Side-chain swaps in a minibinder against a Streptomyces anti-sigma factor

The target is an anti-sigma factor from Streptomyces, or possibly one domain of it. Its site is a largely hydrophobic group of strands, with backbone available for pairing, bordered by loops.

Target sequence: MSADRDRAAFIAADLPELPRGKVYQLWFNDDGSMRAAGLIGPGQGTQAMLMDGPVGRATGMGLTVEPAGGSDRPTSEPVALMDFPT

Starting binder, 72 residues: SLIDAEVRRFRTRGGFPINMIPLPEPSEDVSVEDVLEVVRDGLDHMVREHGLSPDDAEAAYRMLRDQFYAAQ

A model of the two together, with the target as the first chain:
């Protein structure tokens, strides 16, 4: 089961709480070009969501802190930046 | 370019773990229920191998299930 999986679920148990007016935003990394992949709403405990959009040709993913409502491109240093395995 | 079927665990700069489950796209040939089976299998793996509590796994399952059905 490999070539037919073009979506991804994100799960985290202990994301730090953010100040008001901020959200976490997920991104697919298209070889340096970050493509918005969803916002993680406010809350405590387990955060799980289907990442928006297809994985496509993304080589990795990123997680940033952004103003509420999210951003068109990352505006802060990533809290996570990960390469997918080959 | 598709994500490998294996569940992956990563560490962030802040040291908290995150996990990803590669999923198939719902289609004429792949039902939402089929996708949720993949979700369940991935979460079970996280409980066995990555230290996710069963309660957190159940919460994650419900969140993902609700997102799939809320798309209607």
């Amino acid at each position: 089961m490999s070539a037919d999986r073009d979506r991804a679920a994100f799960i985290a148990a202990d994301l730090p709480e953010l100040p008001r007016g901020k959200v976490y935003q997920l991104w697919f990394n298209d070889d340096g070009s970050m493509r918005a992949a969803g916002l993680i709403g406010p809350g405590q405990g387990t955060q799980a969501m289907l990442m928006d959009g297809p994985v496509g040709r993304a080589t990795g993913m990123g997680l940033t802190v952004e103003p509420a409502g999210g951003s068109d491109r990352p505006t802060s240093e990533p809290v996570a930046l990960m390469d997918f395995p080959t | 370019s598709l994500i490998d079927a294996e569940v992956r665990r990563f560490r962030t700069r802040g040291g908290f773990p995150i996990n990803m489950i590669p999923l198939p796209e719902p289609s004429e040939d792949v039902s939402v229920e089929d996708v949720l089976e993949v979700v369940r299998d991935g979460l079970d793996h996280m409980v066995r191998e990555h230290g996710l509590s069963p309660d957190d796994a159940e919460a994650a399952y419900r969140m993902l299930r609700d997102q799939f059905y809320a798309a209607q």

The binder's strand, positions 18 to 23, pairs with the target from D6 to I11. The preceding loop lies along target V79 to P85, and the second helix covers target T46 to L50. Every structure and outcome here comes from computation, and no affinity has been measured. Each candidate is built on the working design, the best binder so far, and compared with it.

1. The variant with T to I at position 12 probably binds about equally, going by the prediction. The loop threonine rests on target A80, whereas isoleucine finds no lasting partner. The pose shifts: binder M20 reaches target M51, while binder R8 and F10 leave target P85 and M82. The swap is not kept.

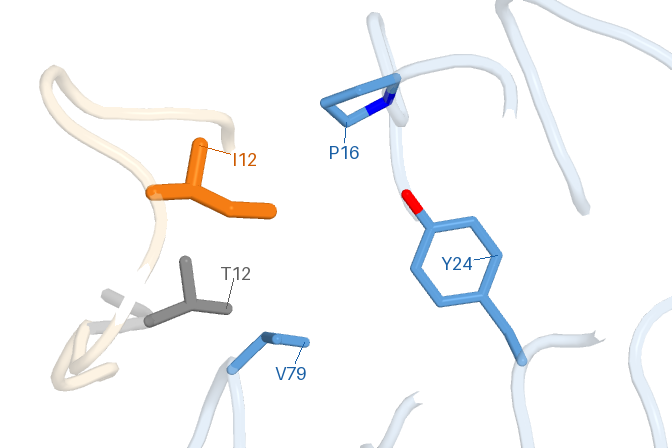
T to I at position 12, with the old binder laid onto the new pose, the old side chain gray, the new one orange and target P16, Y24 and V79 blue. Dashes in these pictures mark polar contacts in a single prediction; the text follows the consensus of the predictions, so the two can differ.

2. Computed for E to W at position 25: unaltered binding. This loop residue gives up its salt bridge to target R7 but still lies against it. Tryptophan also reaches target L50, which binder F68 leaves, so gains and losses may cancel. E25 stays.

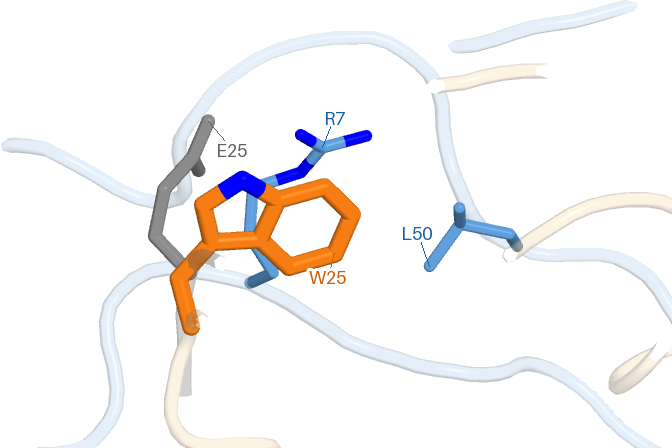
E to W at position 25, with target R7 and L50.

3. With D to K at position 56, predicted binding parallels the working design. On the second helix, a hydrogen bond to target T46 gives way to a salt bridge with target D14. Either charge seems able to find a polar partner here, and D56 is retained.

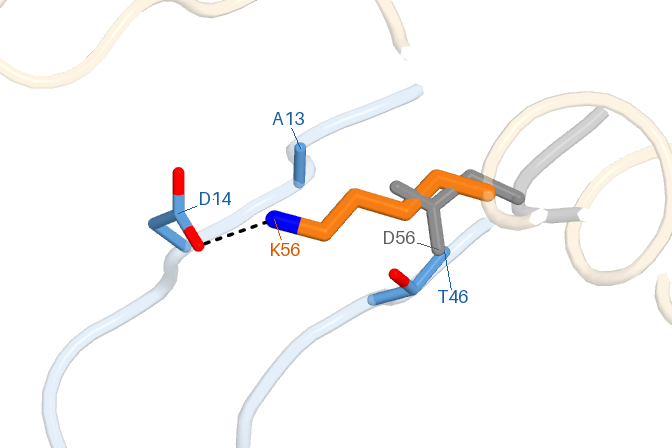
D to K at position 56, with target A13, D14 and T46.

4. The variant with I to S at position 3 shows unchanged binding in the model. Isoleucine only grazes target R5 and serine makes no stable contact, which suggests this loop position has little to lose. The starting binder remains the working design.

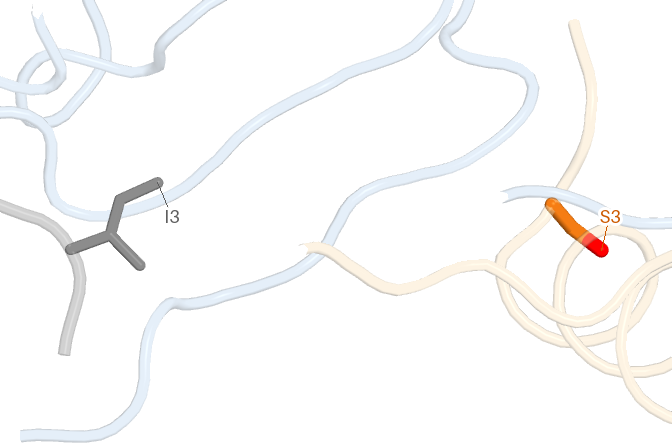
I to S at position 3, with the old binder laid onto the new pose and no target residue close enough to draw.

5. In simulations, the candidate with F to K at position 10 and L to E at position 23 binds far less favorably than the working design. Loop position 10 loses its hold on target M82. Strand position 23 loses its backbone hydrogen bonds to target D6 and R7 and now only brushes target R7 and A9, and the pose shifts. Placing charges against nonpolar surface is the likely cost, though neither swap can be blamed alone. Both are dropped.

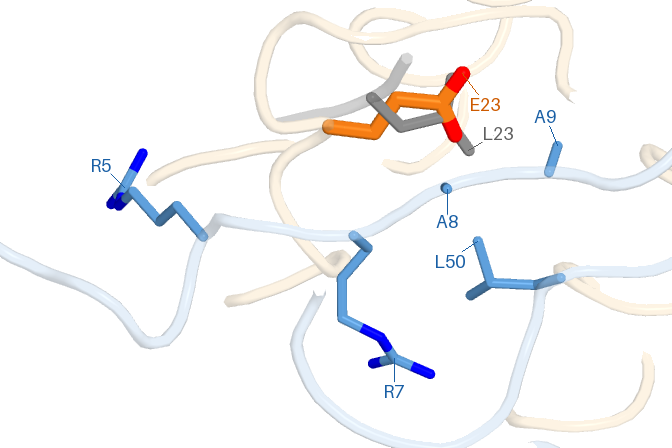
L to E at position 23, with target R5, R7, A8, A9 and L50.

6. With N to F at position 19 and L to F at position 52, the candidate is predicted to bind better. Strand position 19 keeps its backbone hydrogen bond to target I11. At loop position 52, where leucine has no regular partner, the ring settles against target I11 and A13. Extra hydrophobic cover may help, but the two swaps are not separated here. Both enter the working design.

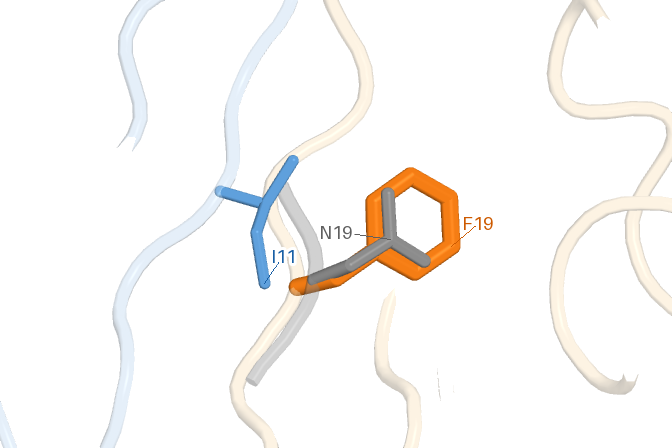
N to F at position 19, with target I11.

7. Computed for F to V at position 19: essentially unaltered binding. Valine, a good strand former, keeps the backbone bond and adds side-chain contact with target I11. Binder P17 gains a backbone bond to target A13, but binder M46 and M20 part from target I11 and A8, perhaps an even trade. F19 stays.

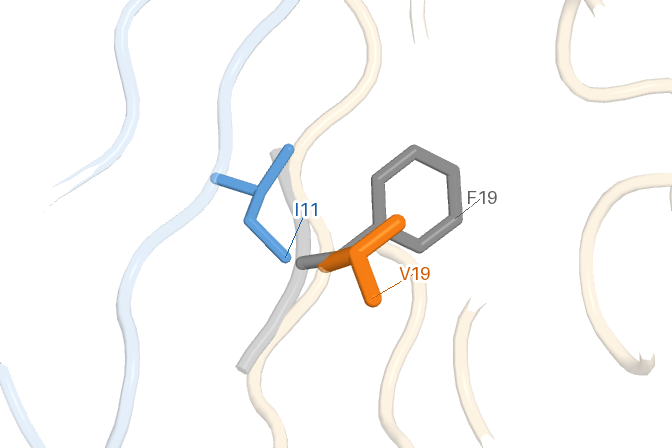
F to V at position 19, with target I11.

8. Modelled binding for A to Y at position 59 matches the working design. Both side chains meet target T46 from the second helix, but with tyrosine present, binder M63 loses that contact. The added bulk appears only to redistribute packing, and it is not kept.

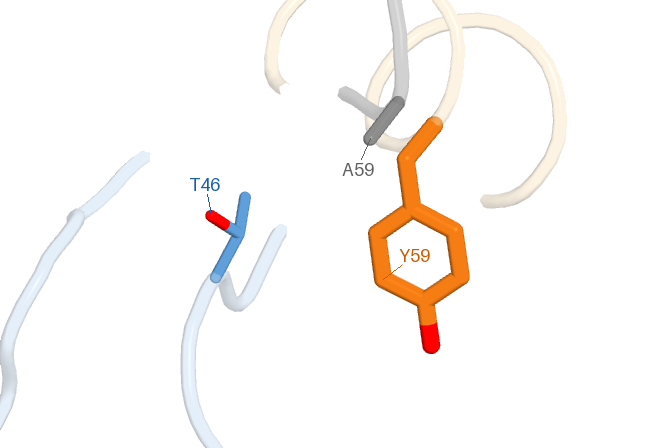
A to Y at position 59, with target T46.

9. The variant with F to V at position 68 shows better predicted binding. The ring on the second helix presses on target L50, which valine hardly reaches. Elsewhere, binder F10 meets target F10, binder R11 forms a backbone bond with target L81, and binder L64 reaches target I11, while binder M63 leaves target Q47. A smaller residue may let the whole binder seat better. V68 is carried forward.

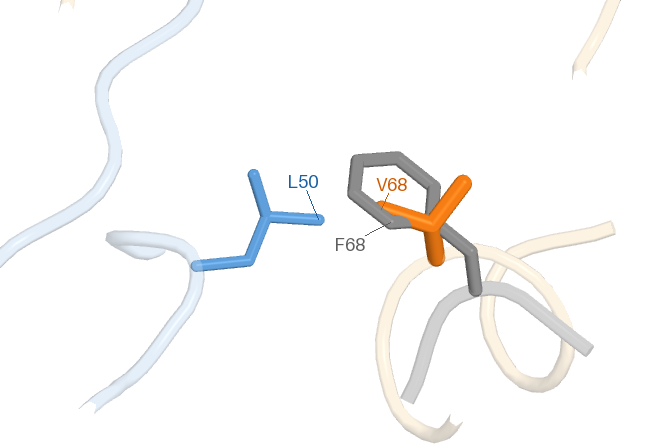
F to V at position 68, with target L50.

10. In simulations, the candidate with L to M at position 43 binds as favorably as the working design. Flexible methionine on the first helix firms up a marginal contact with target I11. The binder also gains contacts at target R5 but loses others at target T46, possibly offsetting the benefit. L43 stays.

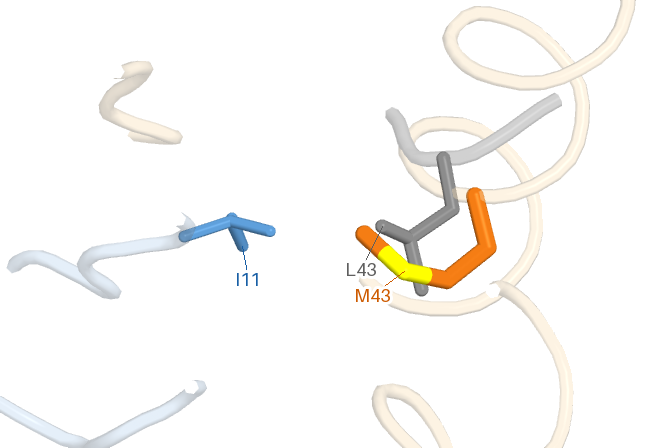
L to M at position 43, with target I11.

11. The variant with R to A at position 8 is expected to bind about equally. The loop arginine lies across target M82 and P85, and alanine reaches neither. That packing appears dispensable, though the working design keeps R8.

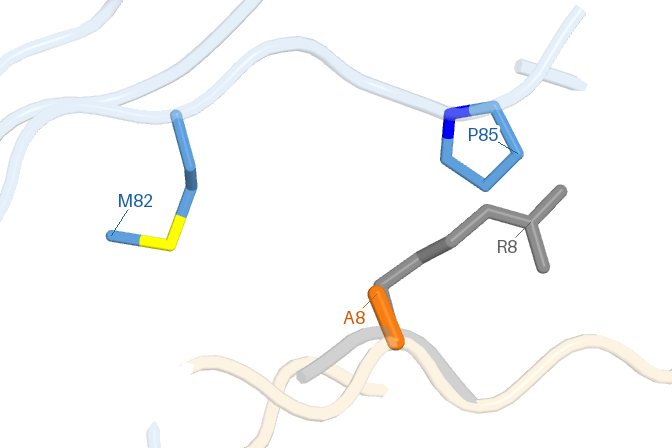
R to A at position 8, with target M82 and P85.

12. Computed for F to V at position 19, now alongside V68: weaker binding. Valine again keeps the backbone bond and leans on target I11. Binder F16 and P17 gain contacts, but binder F10 loses target F10 and M61, and binder R8 loses target P85. Since the same swap is neutral in candidate 7, its cost probably depends on how the rest of the binder sits. F19 is retained.

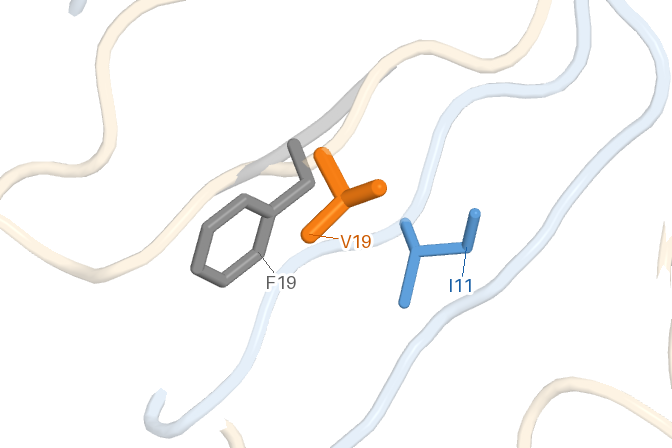
F to V at position 19, beside target I11.

13. With F to I at position 52, predicted binding is level with the working design. Isoleucine gives up the ring's contact with target I11 and only skims target A13. That packing therefore seems unnecessary here, and the contacts leave the gain in candidate 6 unexplained. F52 stays.

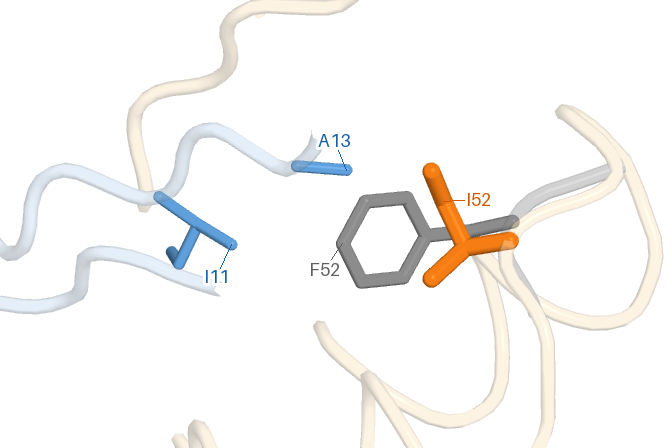
F to I at position 52, with target I11 and A13.

14. The candidate with F to L at position 10 and L to I at position 23 shows unchanged binding in the model. Leucine misses target F10 but still covers target M61, A80, L81 and M82. Isoleucine preserves the backbone bonds to target D6 and R7, exchanging target A9 for L50. Set beside candidate 5, this suggests that hydrophobic character matters more than exact shape for this pair. Neither swap is kept.

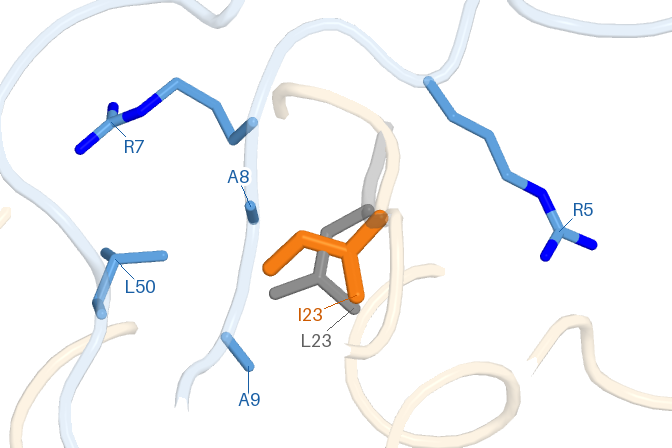
L to I at position 23, with target R5, R7, A8, A9 and L50.

15. In simulations, the candidate with T to I at position 12 and A to H at position 59 binds as well as the working design. Isoleucine keeps target A80 and adds target V79, while histidine, like alanine, scarcely meets target T46. Binder F10 loses target F10 and M61, which may cancel any gain. Both swaps are set aside.

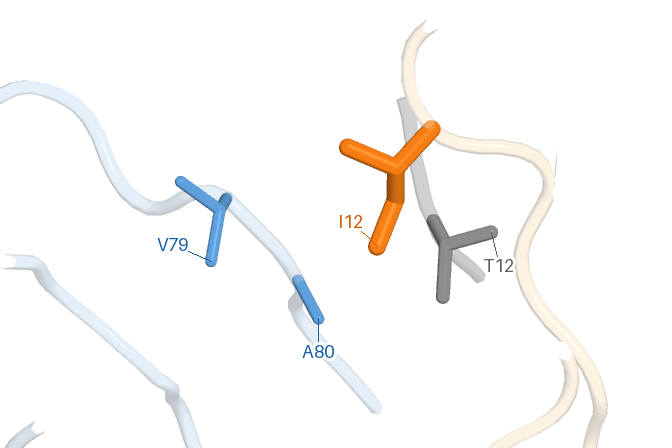
T to I at position 12, with target V79 and A80.

16. The variant with I to A at position 18 is predicted to bind better. At the start of the binder's strand, alanine holds target F10 and A12 but releases target L15. Binder F16 now reaches target A12 and D14, and binder P17 rests on target A13. Less bulk plausibly lets the neighboring loop draw closer. A18 joins the working design.

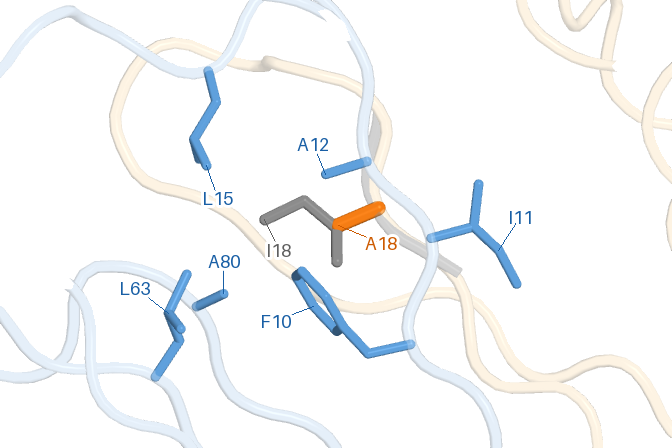
I to A at position 18, with target F10, I11, A12, L15, L63 and A80.

17. Computed for R to Y at position 13: no appreciable change in binding. The loop loses its salt bridge to target E77, but tyrosine keeps both the backbone bond and the packing with target V79. The charge pair appears optional, and R13 stays.

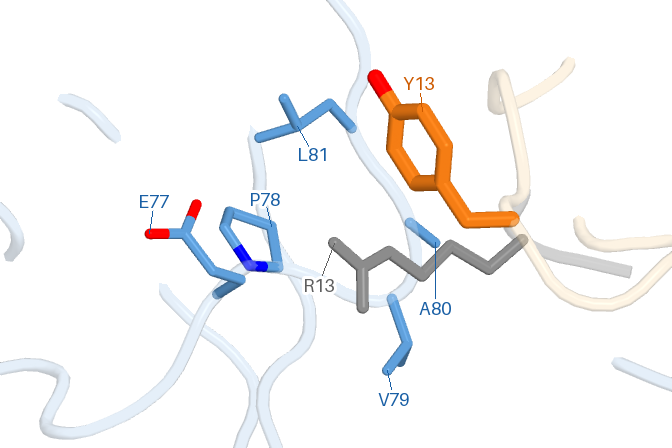
R to Y at position 13, with target E77, P78, V79, A80 and L81.

The best design overall is candidate 16, predicted to bind far better than the start. It carries I to A at position 18, N to F at position 19, L to F at position 52 and F to V at position 68.

Final binder: SLIDAEVRRFRTRGGFPAFMIPLPEPSEDVSVEDVLEVVRDGLDHMVREHGFSPDDAEAAYRMLRDQVYAAQ

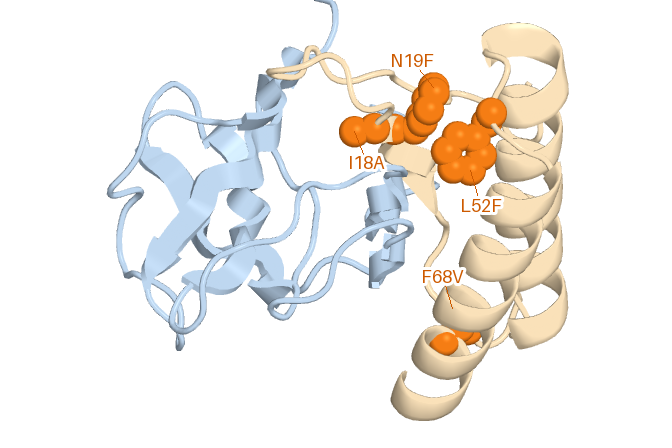
The whole final complex, with the target pale blue, the binder pale orange and the side chains that differ from the start as orange spheres.

The predictions favor a binder that pairs backbone with the target along two stretches: binder positions 17, 19, 21 and 23 with target D6 to A13, and binder positions 11 and 13 with target L81 and V79. Nonpolar side chains surround this pairing. Binder F10 and M20 cover target M61 and M82, binder I21, L43, M46 and L64 gather around target I11, and binder F16 lies over target L15 and P16. On the second helix, M63 and L64 rest on target A48, while Q67 bonds to the backbone of target A48 and L50.

The models prefer hydrophobic residues at binder positions 10 and 23, alanine over isoleucine at 18, and valine over phenylalanine at 68. Phenylalanine is the safer choice at 19, while 52 also accepts isoleucine. Salt bridges from positions 13, 25 and 56 and added bulk at 59 make little predicted difference. The main thing to avoid is introducing charges at positions 10 and 23 together, which brings the largest predicted loss of binding.